Designing a nanobody against glutaredoxin 1

An arginine on a target helix marks this site on glutaredoxin 1 from Pseudomonadota. It offers a binder both a charge to pair with and a long aliphatic stem to lean against.

Target sequence: MITVYTKDFCPFCVQAKKQLDTMGFEYKEINIEADAKTRNWLIEQGHRTMPQIYHNGKLLVEGGAQGLAKLTEDEIRTLTGEFDFDISMKL

Starting nanobody: QVQLVESGGGLVQSGDSLRLSCTASGRPVSYLAVGWYRQAPGKRRELVADIDRKGGTYYADSVKGRFTISRDNTKDTVYLQMNSLKPEDTAVYYCNALDSFSSRFYWGKGTQVTVSS

Both chains are numbered sequentially, with no antibody scheme. All structures and binding effects here come from prediction rather than measurement.

That arginine, target R39, forms a salt bridge with binder D50. CDR2 also reaches target D8, F9, E33, A36 and K37, framework residues meet N40 and I43, and CDR3 runs past K7 and R48 to M50. Each edit is made on the template, the best design so far.

1. R104G removes a CDR3 arginine that rests against target T49, close to the like charge of R48. If we introduce it, the prediction is looser binding. Glycine only grazes those residues, and binder S103 loses its hydrogen bond to target K7. Lost packing and a more flexible loop may outweigh any relief from repulsion.

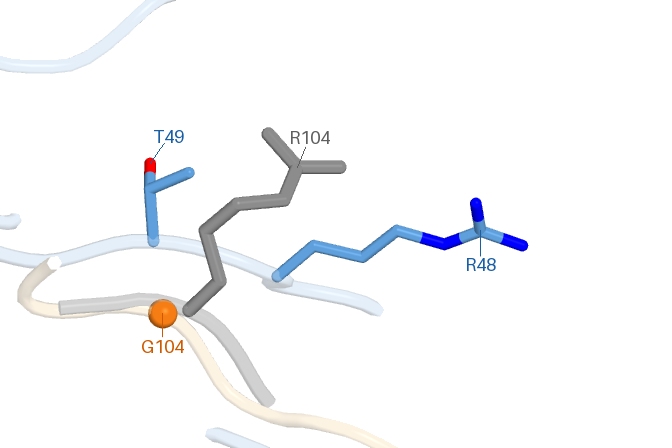
R104G beside target R48 and T49, with the old side chain gray, the new one orange and target residues blue, as in all close-ups. Throughout, dashed lines are the polar contacts of just the one model drawn; the description keeps to bonds found in a majority of the models.

2. L98S replaces a CDR3 leucine that lies against target K7 and R39. With this edit, the binder is predicted to bind far worse. No reliable pose emerges. A small polar group probably cannot cover the aliphatic stems of those residues as leucine does.

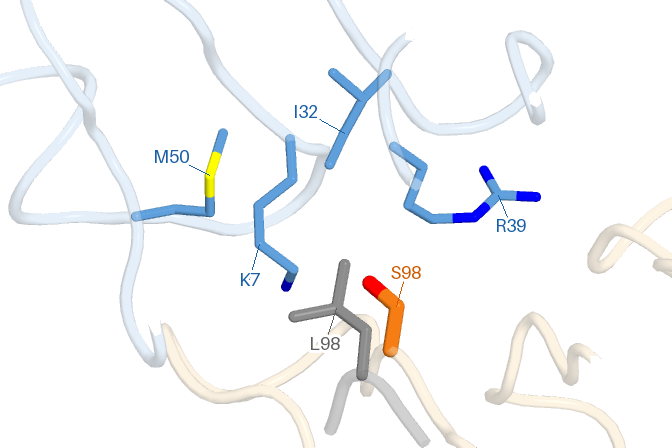
L98S with target K7, I32, R39 and M50.

3. S103T adds a methyl to a CDR3 serine that touches and hydrogen-bonds target K7 while pairing backbones with M50. The variant seems, by prediction, to bind less strongly than the template. Threonine keeps the backbone bond but exchanges K7 for F12, suggesting that the branch misplaces the hydroxyl.

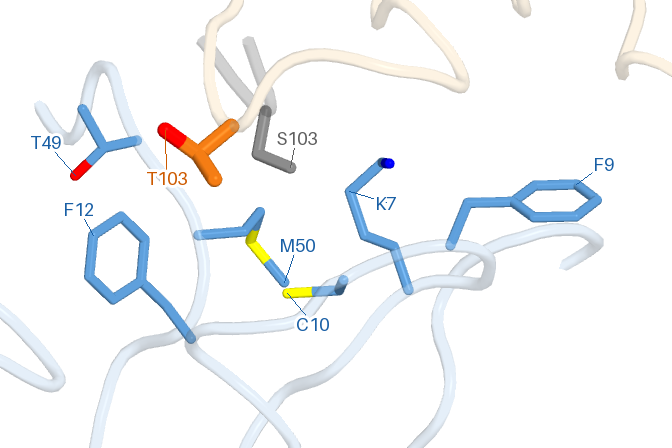
S103T with target K7, F9, C10, F12, T49 and M50.

4. D99Q lengthens and neutralizes a CDR3 aspartate that hardly reaches target K7. Assessed against the template, its computed binding is weaker. Glutamine is just as peripheral, and binder F105 loses touch with target R39. Aspartate may help shape the loop, but its direct contacts offer no explanation.

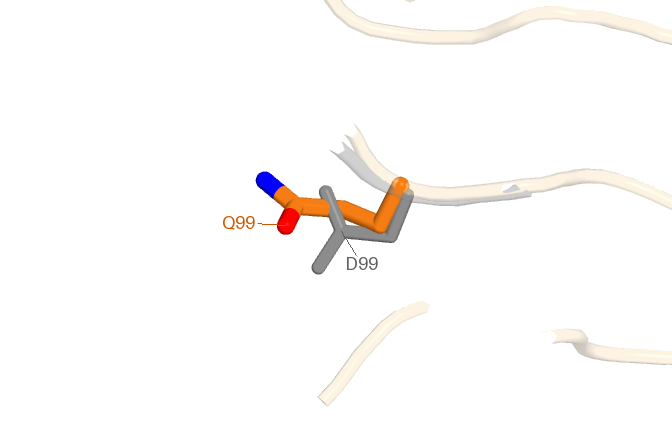
D99Q, with no target residue near enough to draw.

5. S103Y puts an aromatic ring in place of the serine that bonds to target K7 and M50. The predicted effect on binding is a large reduction. Tyrosine retains the M50 backbone bond and reaches F12 but loses K7, while binder L98 and F105 lose R39. As with threonine, touching F12 appears not to compensate.

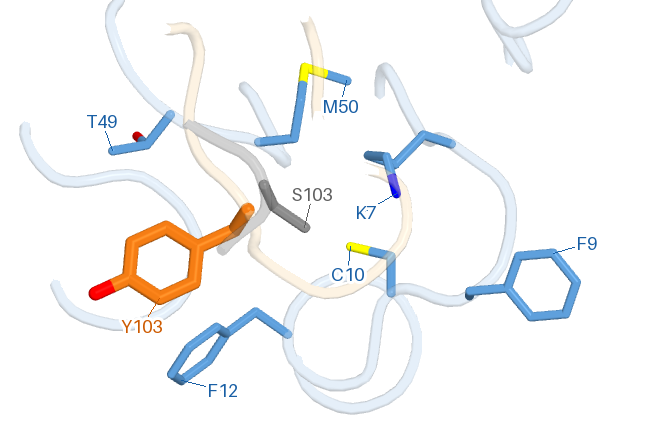
S103Y with target K7, F9, C10, F12, T49 and M50.

6. S100G trims a CDR3 serine whose backbone hydrogen-bonds to target K7. If we introduce it, we expect steady binding. The bond survives, as it needs no side chain, so the serine hydroxyl probably adds little. The template remains the starting design.

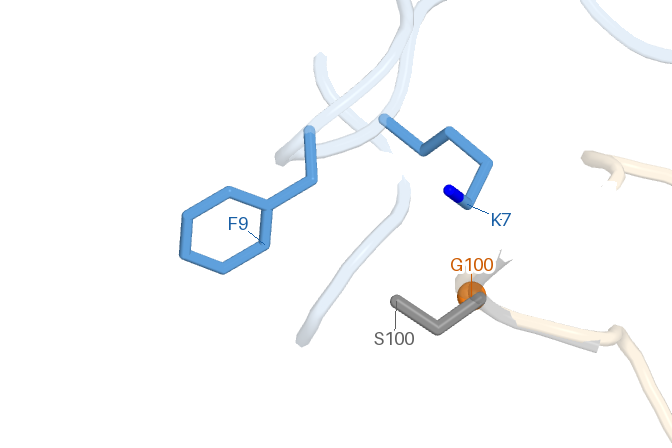
S100G with target K7 and F9.

7. D52R reverses a CDR2 charge at the fringe of target E33, A34 and R39. If it is made, the binder is expected to bind far worse. The complex has no dependable pose. Despite the nearby glutamate, a long cation may be crowded here or repelled by target R39 and binder R53.

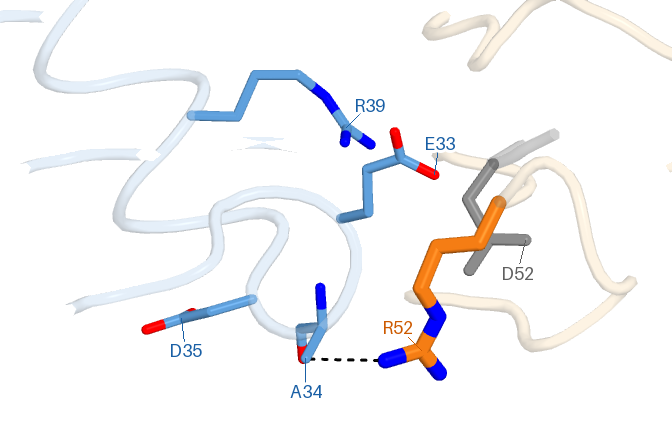
D52R with target E33, A34, D35 and R39.

8. A33I enlarges a CDR1 alanine that only brushes target R39. This variant appears in the model to bind more strongly than the template. Isoleucine settles against target E33 and R39, although binder L98 and F105 give up their R39 contacts. It likely fills a gap beside the stems of those charged residues. A33I joins the template.

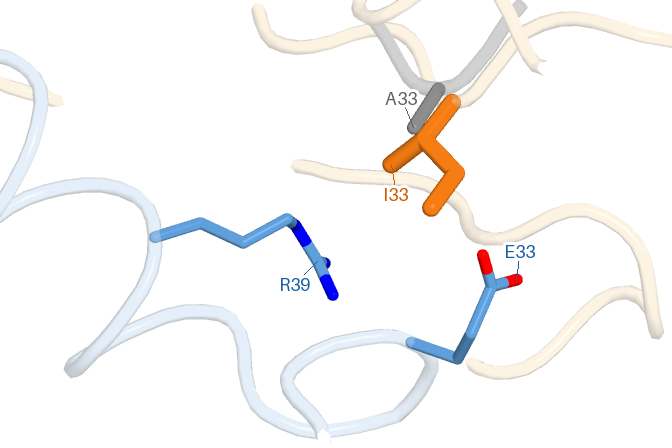
A33I with target E33 and R39.

9. S103G removes the side chain that touches and hydrogen-bonds target K7, beside the backbone link to M50. Set against the template, the variant has far weaker predicted binding. The M50 link persists, but the K7 contacts vanish. Every replacement here loses them, which points to a well-placed serine hydroxyl as the requirement.

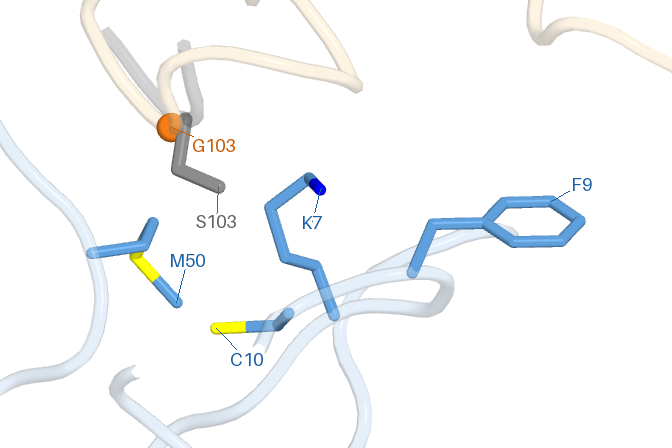
S103G with target K7, F9, C10 and M50.

10. F105R replaces a CDR3 phenylalanine that nestles among target I43, R48 and M50 and pairs backbones with R48. The computed effect on binding is a large reduction. No convincing pose is found. The edit presumably forces a charge into a largely nonpolar pocket already flanked by arginines.

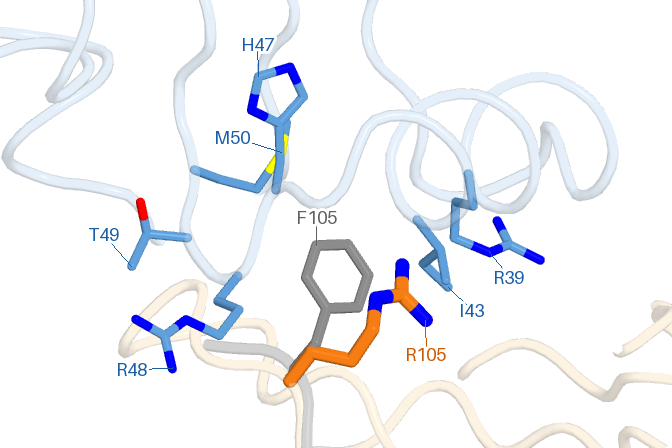
F105R laid onto the earlier design's pose, with target R39, I43, H47, R48, T49 and M50.

11. I33V shortens the CDR1 isoleucine that contacts target E33 and R39. If we introduce it, the model gives looser binding. Valine still meets R39 but no longer E33, so it seems too short to span the gap.

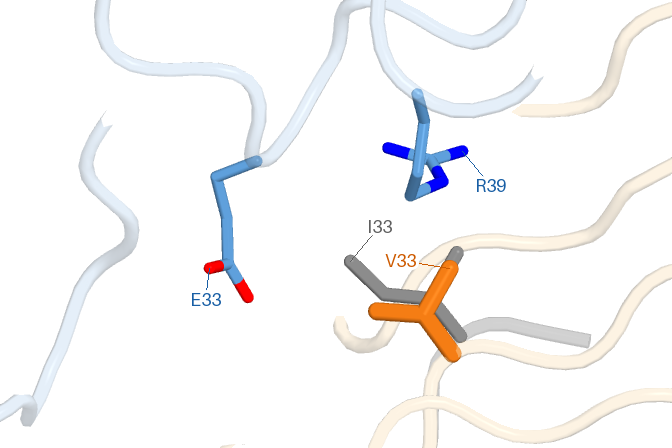
I33V with target E33 and R39.

12. Y58H changes a CDR2 tyrosine lying across target A36 and K37. Once it is made, the binder is predicted to bind worse. Histidine keeps only A36, and binder D50 loses its own contact with that alanine. The smaller ring probably covers the helix less well.

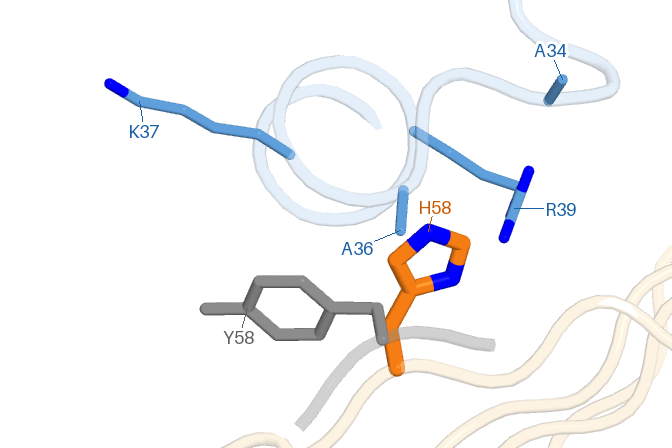
Y58H with target A34, A36, K37 and R39.

13. I33L moves the branch point of the side chain against target E33 and R39. It seems from the prediction that this variant binds less strongly than the template. Leucine keeps both partners, while binder L98 gains target M50 and binder S103 lies less snugly against K7. Shape, as well as length, apparently matters.

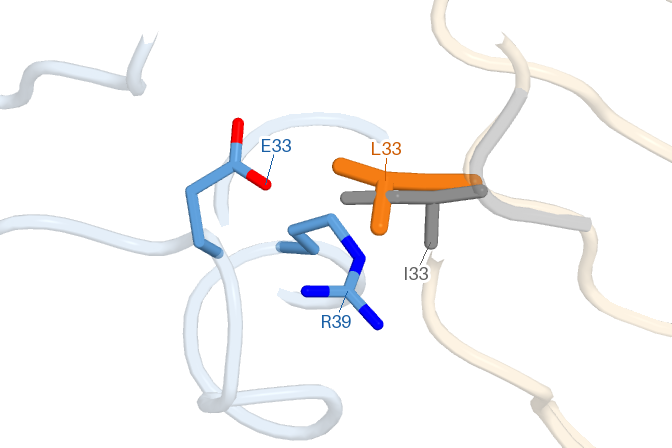
I33L with target E33 and R39.

14. F105L substitutes an aliphatic side chain for the ring among target I43, R48 and M50. Compared with the template, its modelled binding is far weaker. Leucine holds I43 and R48, including the backbone bond, but misses M50, and binder S103 lets go of K7. An underfilled pocket may unsettle the neighbouring loop.

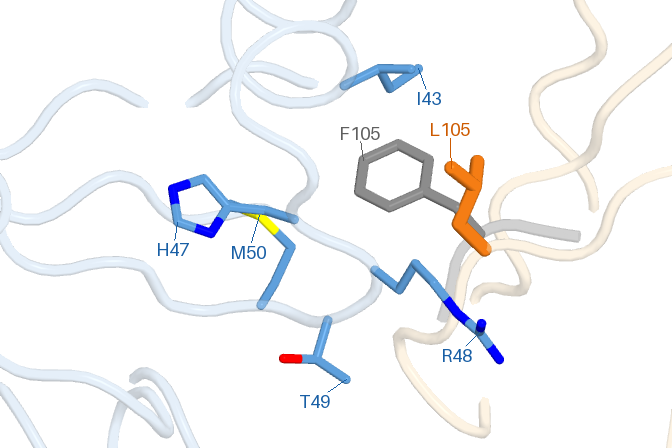
F105L with target I43, H47, R48, T49 and M50.

15. Y58L exchanges the tyrosine over target A36 and K37 for leucine. The predicted effect on binding is a reduction. Both contacts remain, and binder N96 and F105 even gain target I43 and T49, respectively, so the contacts do not explain the loss. Together with histidine, this suggests a preference for tyrosine's broad ring.

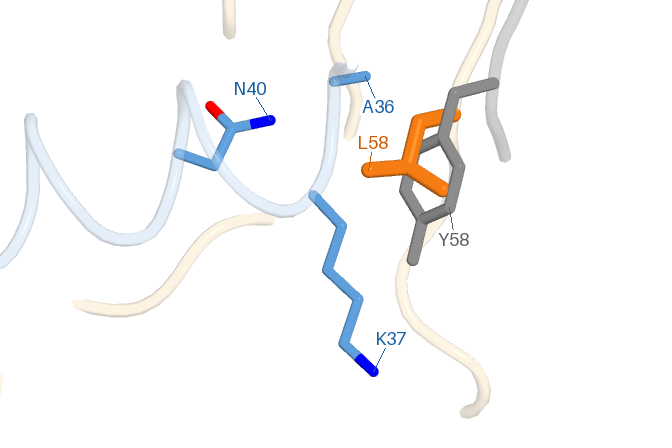
Y58L with target A36, K37 and N40.

16. D99E lengthens the aspartate at the edge of target K7 while keeping its charge. If we introduce it, we expect looser binding. The contacts are essentially unchanged. Since glutamine also fell short, aspartate's length may matter within the loop, and charge alone seems insufficient.

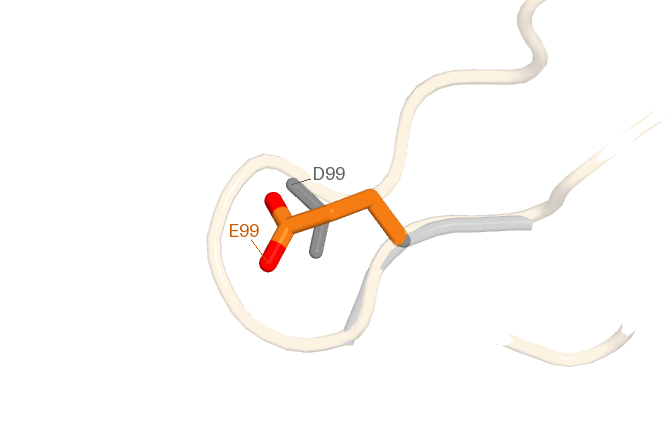
D99E, with no target residue near enough to draw.

17. F105W enlarges the ring that sits among target I43, R48 and M50. If it is made, the binder is predicted to bind better. Tryptophan preserves those contacts and the R48 backbone bond while adding I32, L42, H47 and T49. The indole likely fills space that phenylalanine leaves empty. F105W joins A33I in the template.

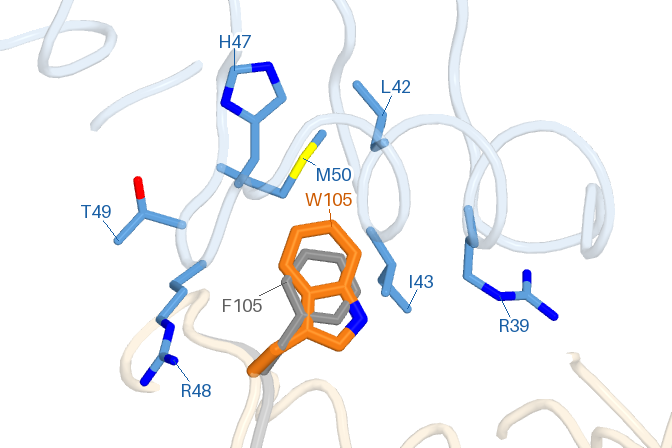
F105W with target R39, L42, I43, H47, R48, T49 and M50.

18. S100Y places a ring at the CDR3 position whose backbone bonds to target K7. The variant seems, in the calculation, to bind more strongly than the template. The bond stays, and tyrosine lies against target D8 and F9. Binder F101 also gains F9, while binder R53 loses it. Where glycine changed little, a ring probably helps by covering more of this loop. S100Y is carried forward.

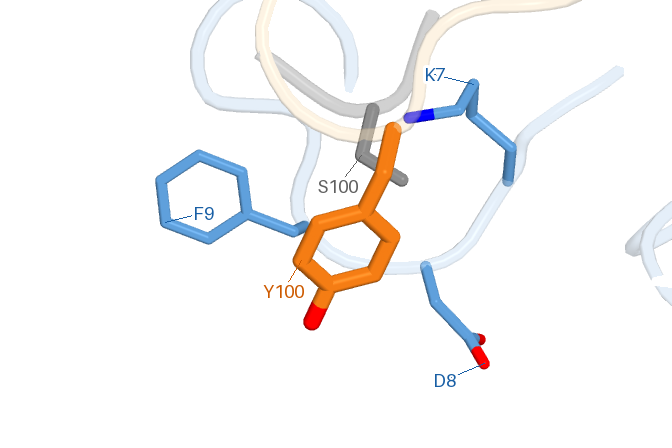
S100Y with target K7, D8 and F9.

19. W105N shrinks the residue enclosed by target I32, L42, I43 and R48 to M50. Judged against the template, its predicted binding is far weaker. The variant cannot be placed with confidence. A small amide would leave the pocket mostly empty, consistent with a need for a large aromatic.

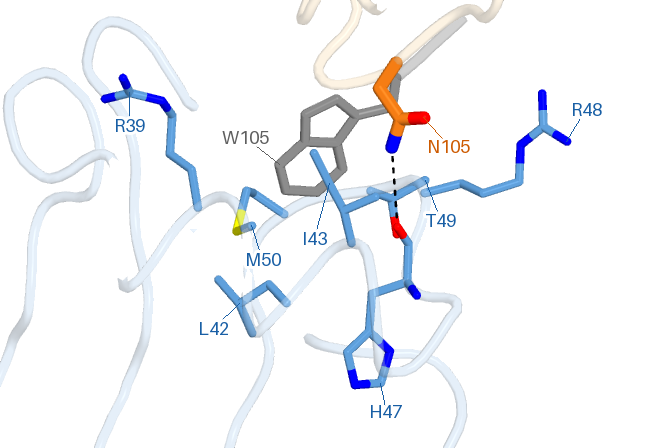
W105N with target R39, L42, I43, H47, R48, T49 and M50.

The best design overall is A33I+S100Y+F105W. It has a confidently modelled interface and is predicted to bind far better than the starting nanobody.

Final sequence: QVQLVESGGGLVQSGDSLRLSCTASGRPVSYLIVGWYRQAPGKRRELVADIDRKGGTYYADSVKGRFTISRDNTKDTVYLQMNSLKPEDTAVYYCNALDYFSSRWYWGKGTQVTVSS

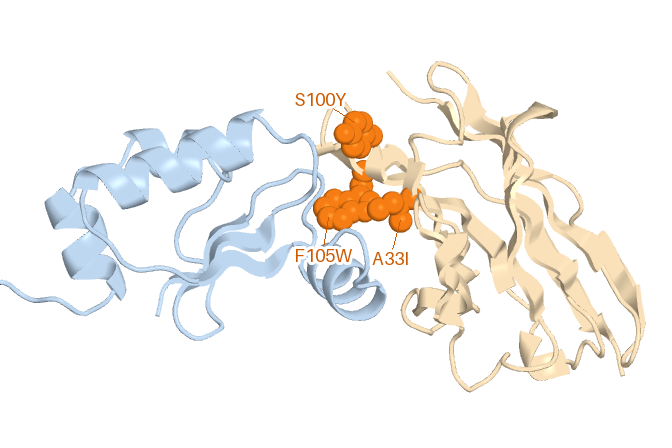
The final complex, with the target pale blue, the binder pale orange and side chains that differ from the start as orange spheres.

For this target, the predictions favor a large aromatic at binder position 105, with tryptophan the best tried, in the pocket formed by I32, L42, I43 and R48 to M50. They favor isoleucine at 33 against target E33 and R39, and tyrosine at 58 over A36 and K37. Along the target's K7 to F9 loop, they favor leucine at 98, tyrosine at 100 and serine at 103.

The final model also retains salt bridges from binder D50 to target R39 and from binder R53 to target D8 and E33, plus framework contacts with N40 and I43, though no edit tested these. The predictions argue against smaller or charged residues at 105, arginine at 52, serine at 98, glycine at 104, and lengthening D99 or replacing S103. Overall, they favor well-fitted nonpolar bulk that leaves the hydrogen bonds to target K7, R48 and M50 intact.